The starting design, a helical minibinder of 64 residues, lay with its second helix across a largely helical surface of a DUF2513 domain-containing protein from Bacillota. The structures and binding effects described here were computed, and only experiments could confirm them.

Target sequence: MRLNPDCVRDTLLYLEEQLAINCKDNTFEFITLSQVTECMLIKYKNKYTEEDIWYTIYNLRQVHFIEGKFNDTGNHKMILCNIENITWNGHQFLETIRPNTIWEAVKNKAKQIGGISISGLSIISSSVIQGLASNPDFIQSIVDKMK

Starting binder: SELREKLKELSEEKLKELRRILNIAIVIVRNSGKFSDEEKERYVSRWETAIKMAEEEIERKESQ

The binder's Leu18, Ile21, Leu22 and Ala25, joined by Trp47 from the third helix, covered a hydrophobic patch formed by the target's Phe138, Ile139, Ile142, Val143 and Met146. At one edge, the binder's Glu17 hydrogen-bonded to the target's Asn100 and Thr101. At another, its Lys6 and Glu9 formed salt bridges with the target's Asp144 and Lys147. Each mutant was compared with the baseline, the best design up to that point. Throughout, residues numbered above 64 belong to the target and the rest to the binder.

The first mutant combined p.Leu18Phe, p.Ala25Ile and p.Ile28His, all in the second helix. Leu18 had touched the target's Ile142, Val143 and Met146, Ala25 had met Phe138, and Ile28 had rested against Ile129 and Gln130. Predicted binding was enhanced, and this mutant became the baseline. Phe18 reached Ile139 in place of Ile142, Ile25 added Ile129, Leu132 and Ala133, and His28 kept Ile129. The larger side chain at position 25 plausibly filled space that alanine had left empty, although no replacement could be credited alone.

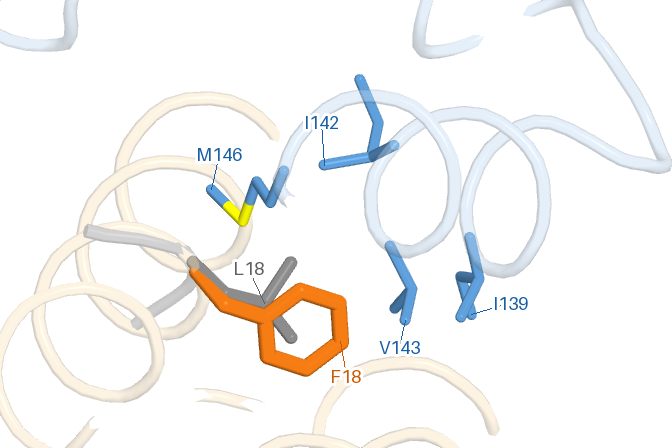
The p.Leu18Phe site with the target's Ile139, Ile142, Val143 and Met146, showing the old side chain in gray, the new one in orange and target residues in blue. Each close-up shows one of several predicted models, with close polar atoms joined by dashes; the text goes by what most predictions agree on, which may be fewer bonds.

The replacements p.Glu9Ile and p.His28Leu removed the first helix's salt bridge to Lys147 and the imidazole beside Ile129. The computed strength of binding shrank sharply, and the baseline was kept. The mutant could not be placed reliably on the target, so there were no new contacts to explain the loss or apportion it.

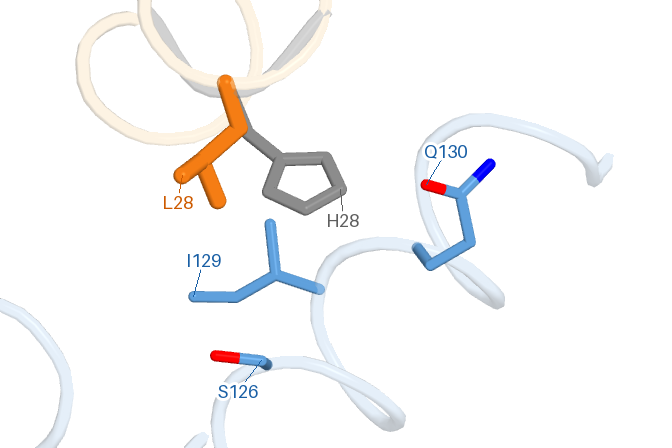
The p.His28Leu replacement, laid onto the earlier design's pose, with the target's Ser126, Ile129 and Gln130.

Next, p.Glu13Asp shortened a side chain with no stable target contact, while p.Phe18Leu reverted the ring touching Ile139, Val143 and Met146. Binding was expected to be stronger than the baseline's, and both were carried forward. Asp13 stayed clear of the target, Leu18 kept Val143 and Met146, and the binder's Leu22 took up Ile139. This redistribution did not clearly explain the gain or show that leucine itself was preferred.

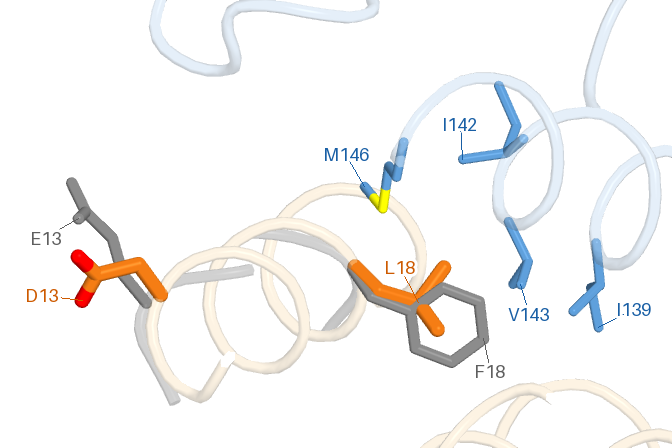
The p.Phe18Leu and p.Glu13Asp replacements, with the target's Ile139, Ile142, Val143 and Met146.

The pair p.Arg20His and p.Ile24Leu altered the middle of the second helix. Arg20 had touched Pro99 and the like-charged Arg98, and Ile24 had touched Pro99 and Ile129. With these introduced, predicted binding improved, giving a new baseline. His20 hydrogen-bonded to both the side chain and backbone of Glu95, and Leu24 settled against Glu95, Thr96 and Pro99. Trading charge repulsion for hydrogen bonding probably helped, though the leucine may also have contributed.

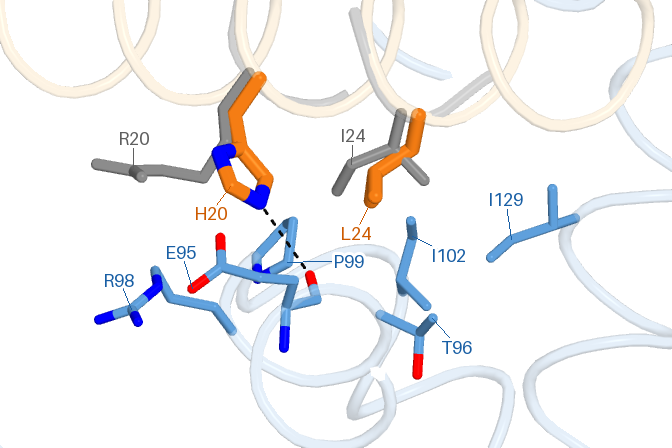
The p.Ile24Leu and p.Arg20His replacements, with target residues including Glu95, Thr96, Arg98 and Pro99.

Another mutant joined p.Leu18Phe with p.Tyr43Ile. Leu18 had been against Val143 and Met146, whereas Tyr43, in the third helix, had no lasting contact with the target. What the pair did was greatly reduce predicted binding, and neither was kept. Phe18 again reached Ile139, which Leu22 lost, and Ile43 remained away from the target. Since Phe18 had been accommodated before, suspicion fell on position 43.

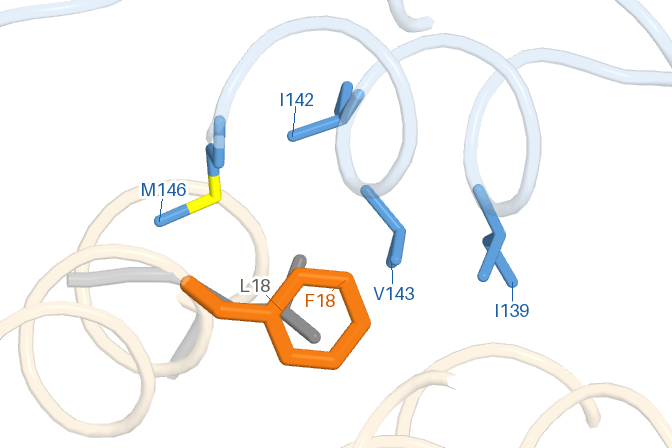
The p.Leu18Phe replacement, with the target's Ile139, Ile142, Val143 and Met146.

The replacements p.Ile21Phe and p.Phe35Met changed a central residue touching Pro99 and Ile102 and a loop residue grazing Ala133. Versus the baseline, this mutant was predicted to bind far worse and was discarded. No dependable arrangement of the complex emerged. A rigid ring may have been too bulky at position 21, but the loop change could not be excluded.

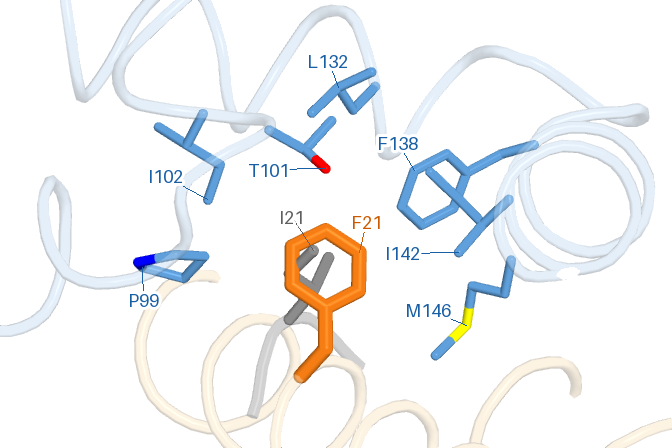
The p.Ile21Phe replacement, with target residues including Pro99, Ile102, Phe138 and Ile142.

Then p.Tyr43Ile was examined alone, the tyrosine still making no regular target contact. Predicted binding was greatly diminished, so Tyr43 stayed. Ile43 did not engage the target either, and the contacts offered no explanation. The replacement could therefore account for its earlier loss alongside Phe18, perhaps by disturbing the binder's own packing in this background.

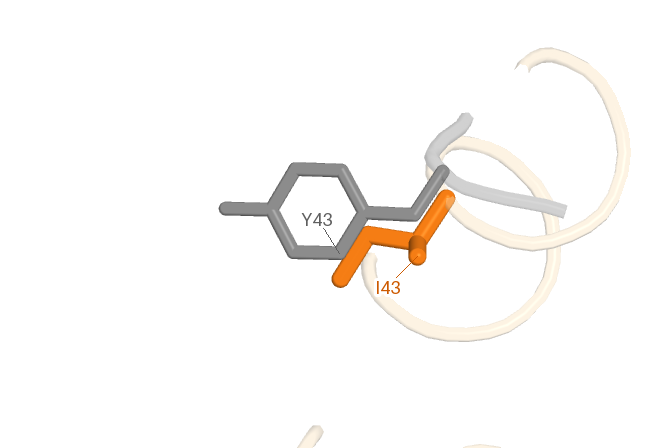
The p.Tyr43Ile replacement, with no target residue near enough to be drawn.

The replacement p.Arg46Gln removed a third-helix charge that only brushed Pro136. The computed strength of binding persisted at about the same level, and the baseline was unchanged. Gln46 had no stable target contact, suggesting that the arginine contributed little at this stage.

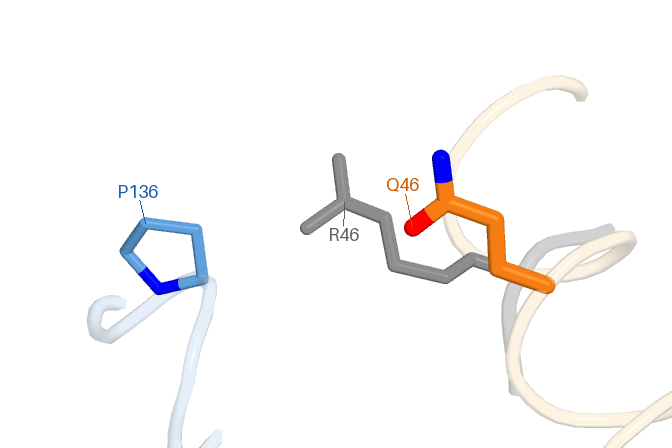
The p.Arg46Gln replacement, with the target's Pro136.

In p.Glu17Gln, an amide replaced the carboxylate that hydrogen-bonded to Thr101 and to the backbone of Asn100 and Thr101. The glutamate had also touched Pro99 and Met146. Binding was expected to be much weaker than the baseline's, and Glu17 was retained. Gln17 kept Pro99 and Met146 but lost the hydrogen bonds. A likely cost was holding a polar group at the interface without its partners.

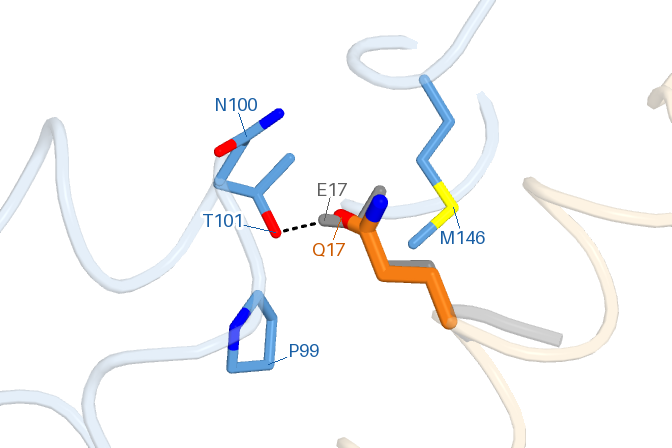
The p.Glu17Gln replacement, with the target's Pro99, Asn100, Thr101 and Met146.

The replacement p.Leu22Gln put a polar side chain where leucine had lain against Phe138 and Ile139. With it introduced, modelled binding weakened greatly, and it was dropped. Gln22 only skimmed Ile139, and the binder's Ile25 and Trp47 both lost Phe138. An amide sheds water at a cost that this hydrophobic patch probably could not repay.

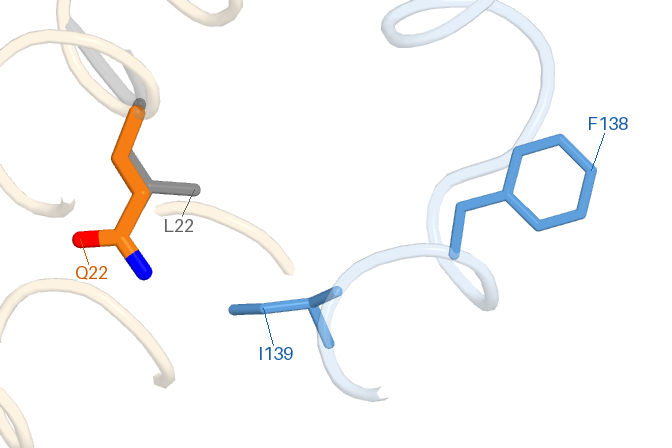
The p.Leu22Gln replacement, with the target's Phe138 and Ile139.

With p.Trp47Ser, the third helix gave up a large ring that had covered Ala133, Phe138 and Ile139. The effect was to boost predicted binding, and the mutant became the baseline. Ser47 scarcely reached Phe138 and Ile139, but the binder's Leu18 and Ile21 gained Ile142, and Tyr43 came against Phe138. Despite its own contacts, the tryptophan may have kept its neighbours from seating closely.

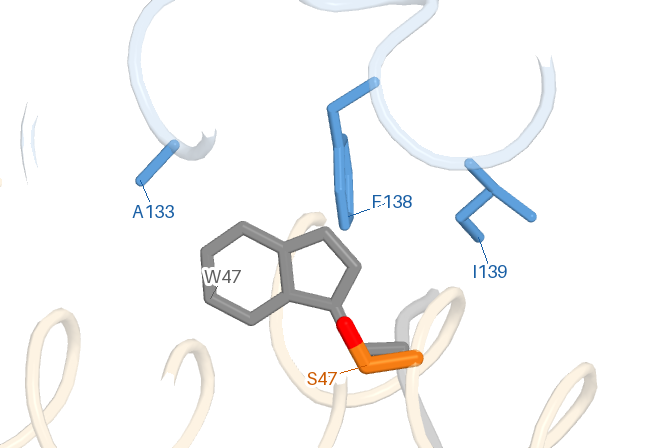
The p.Trp47Ser replacement, with the target's Ala133, Phe138 and Ile139.

The replacement p.Glu9Arg reversed the charge of the residue paired with Lys147. Versus the baseline, it was predicted to bind about equally well and was not adopted. Arg9 made no persistent contact. The salt bridge thus seemed dispensable, as exposed ion pairs competing with water often are.

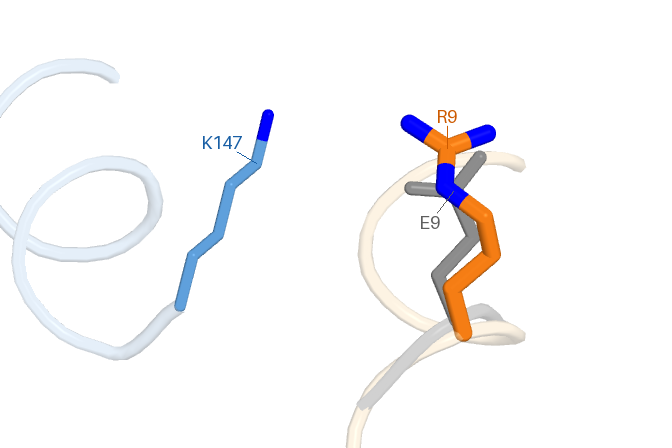
The p.Glu9Arg replacement, with the target's Lys147.

The same salt bridge was removed by p.Glu9Tyr, examined together with p.Ile21Leu at the residue touching Pro99, Ile102 and Ile142. Predicted binding was severely diminished, and the baseline stood. Tyr9 stayed off the target, Leu21 exchanged Pro99 for Thr101, and neighbouring contacts shifted. Given the tolerance of arginine at position 9, the altered branching at position 21 was the likelier cause, though it was not isolated.

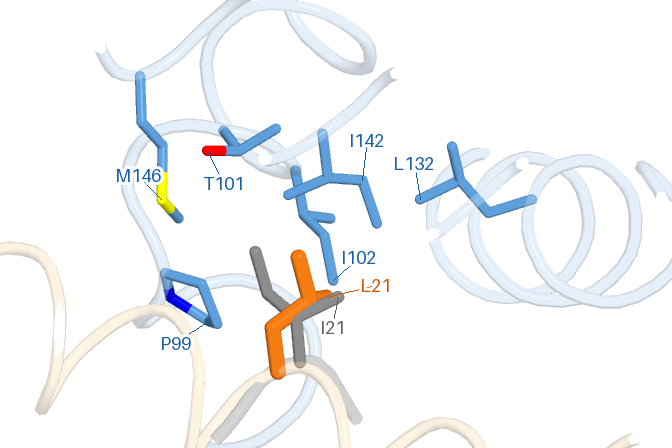
The p.Ile21Leu replacement, with target residues including Pro99, Thr101, Ile102 and Ile142.

The pair p.Ile21Trp and p.Arg46Phe replaced that same isoleucine and an arginine that now hydrogen-bonded to the backbone of Pro136. The computed strength of binding fell steeply, and both were rejected. The mutant found no well-defined position on the target. Crowding at position 21 would fit the earlier phenylalanine result, but the loss of Arg46 could also have mattered.

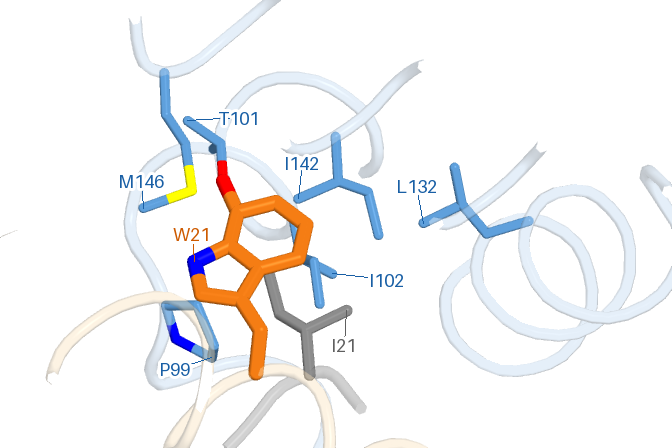
The p.Ile21Trp replacement, with target residues including Pro99, Ile102, Ile142 and Met146.

The third helix then received p.Tyr43Phe, p.Arg46Glu and p.Ser47His. Tyr43 had touched Phe138 and hydrogen-bonded to the backbone of Ala133, Arg46 had bonded to that of Pro136, and Ser47 had grazed Phe138 and Ile139. Binding was expected to be far weaker than the baseline's, and none was kept. Both hydrogen bonds vanished, Phe43 touched Ala133, and Glu46 disengaged. His47 lay against Phe138 and Ile139 while Leu18 and Ile21 lost Ile142, suggesting that renewed bulk at position 47 was part of the cost.

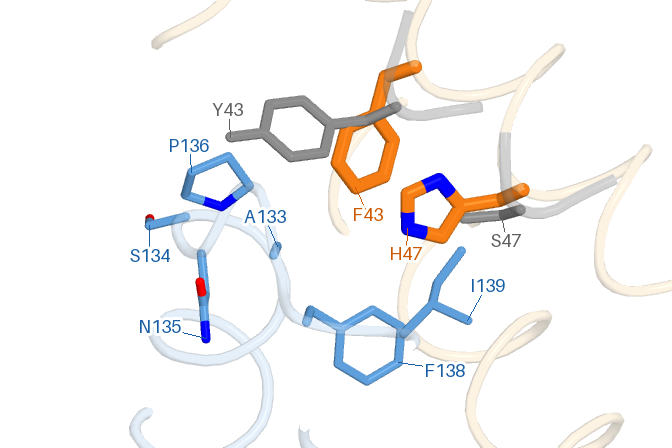
The p.Tyr43Phe and p.Ser47His replacements, with target residues including Ala133, Pro136, Phe138 and Ile139.

The replacement p.Leu18Phe returned on its own, at a leucine touching Ile142, Val143 and Met146. With it introduced, predicted binding improved, setting a new baseline. Phe18 kept those partners and added Ile139, while the binder's Leu3 and Lys6 gained Val143. With Ser47 present, the ring seemed able to span the patch without giving up Ile142, which it had not touched in earlier mutants.

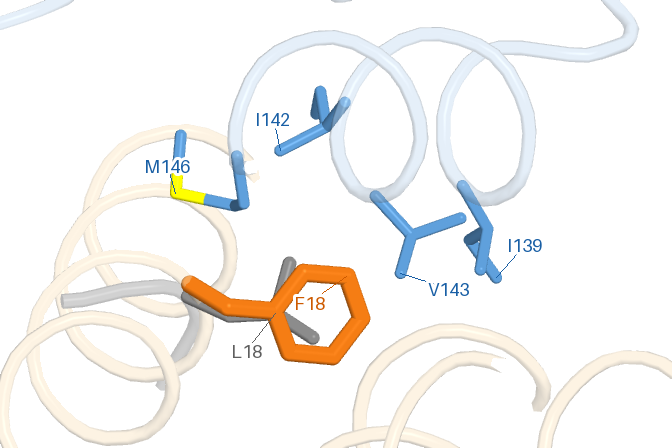
The p.Leu18Phe replacement, with the target's Ile139, Ile142, Val143 and Met146.

The pair p.Glu17Leu and p.Tyr43Ile replaced the glutamate bonded to Asn100 and Thr101 and the tyrosine resting on Phe138. Together they boosted predicted binding and were carried forward. Leu17 kept Pro99 and Met146 without the hydrogen bonds, Ile43 touched Ala133 and Phe138, and His28 gained a hydrogen bond to Thr96. Unlike glutamine, leucine left no polar group unsatisfied, which may explain why it was tolerated. Ile43 now reached the target, perhaps because Trp47 was gone, but the separate contributions remained unknown.

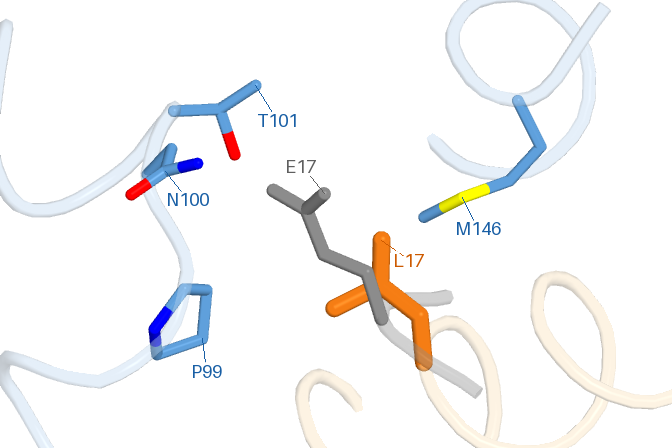
The p.Glu17Leu replacement, with the target's Pro99, Asn100, Thr101 and Met146.

The replacements p.Arg42Phe and p.Arg46Val removed arginines near Pro136, the former grazing it and the latter bonded to its backbone. Versus the baseline, the mutant was predicted to bind far worse and was set aside. Phe42 made no stable contact, Val46 touched Phe138, and Phe18 lost Ile139. The missing backbone hydrogen bond was a plausible cause, though not a proven one.

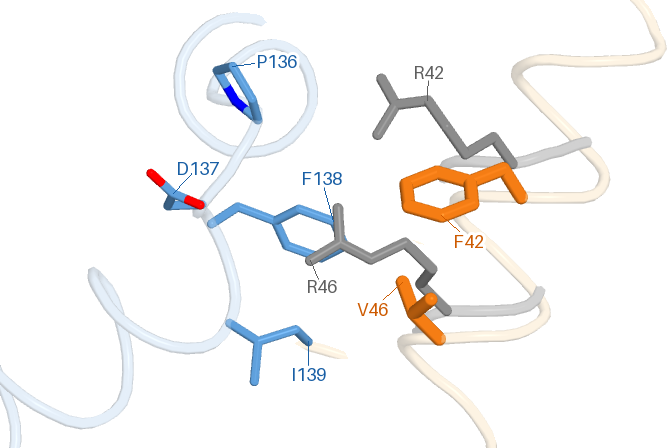
The p.Arg46Val and p.Arg42Phe replacements, with the target's Pro136, Asp137, Phe138 and Ile139.

The best design was therefore the mutant that introduced Leu17 and Ile43, with a confidently modelled interface and far better predicted binding than the start. It carried p.Glu13Asp, p.Glu17Leu, p.Leu18Phe, p.Arg20His, p.Ile24Leu, p.Ala25Ile, p.Ile28His, p.Tyr43Ile and p.Trp47Ser.

Final binder: SELREKLKELSEDKLKLFRHILNLIIVHVRNSGKFSDEEKERIVSRSETAIKMAEEEIERKESQ

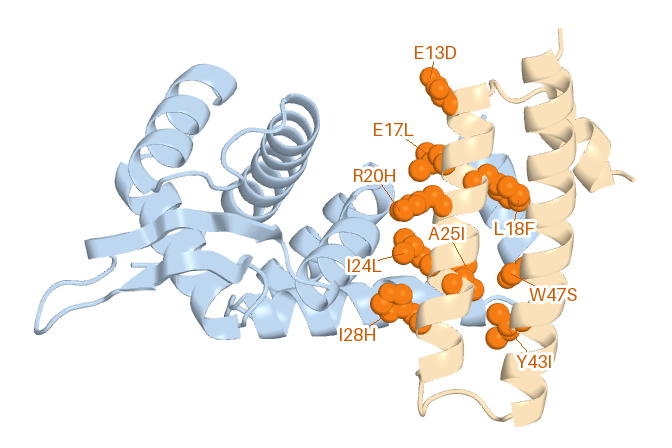
The whole final complex, with the target in pale blue, the binder in pale orange and the side chains that differ from the start as orange spheres.

For this target, the predictions favored a second helix with a closely fitted hydrophobic face: Phe18 across Ile139, Ile142, Val143 and Met146, Ile21 between Pro99 and Ile142, Leu22 and Ile25 against Phe138, and Leu24 beside Thr96 and Pro99. Position 17 accepted a hydrogen-bonded glutamate or, alongside Ile43, a leucine. Around this core, the favored designs had hydrogen-bonding side chains, with His20 toward Glu95, His28 toward Thr96 and Ser126, and Arg46 toward the backbone of Pro136. A small residue was preferred at position 47, and isoleucine at position 43 appeared in an improved design only after that change. The salt bridge to Lys147 mattered little. The predictions argued against glutamine at positions 17 and 22 and, less firmly because other replacements were involved, against a positive charge beside Arg98, reshaping Ile21, or removing Arg46 once it had engaged the target's backbone.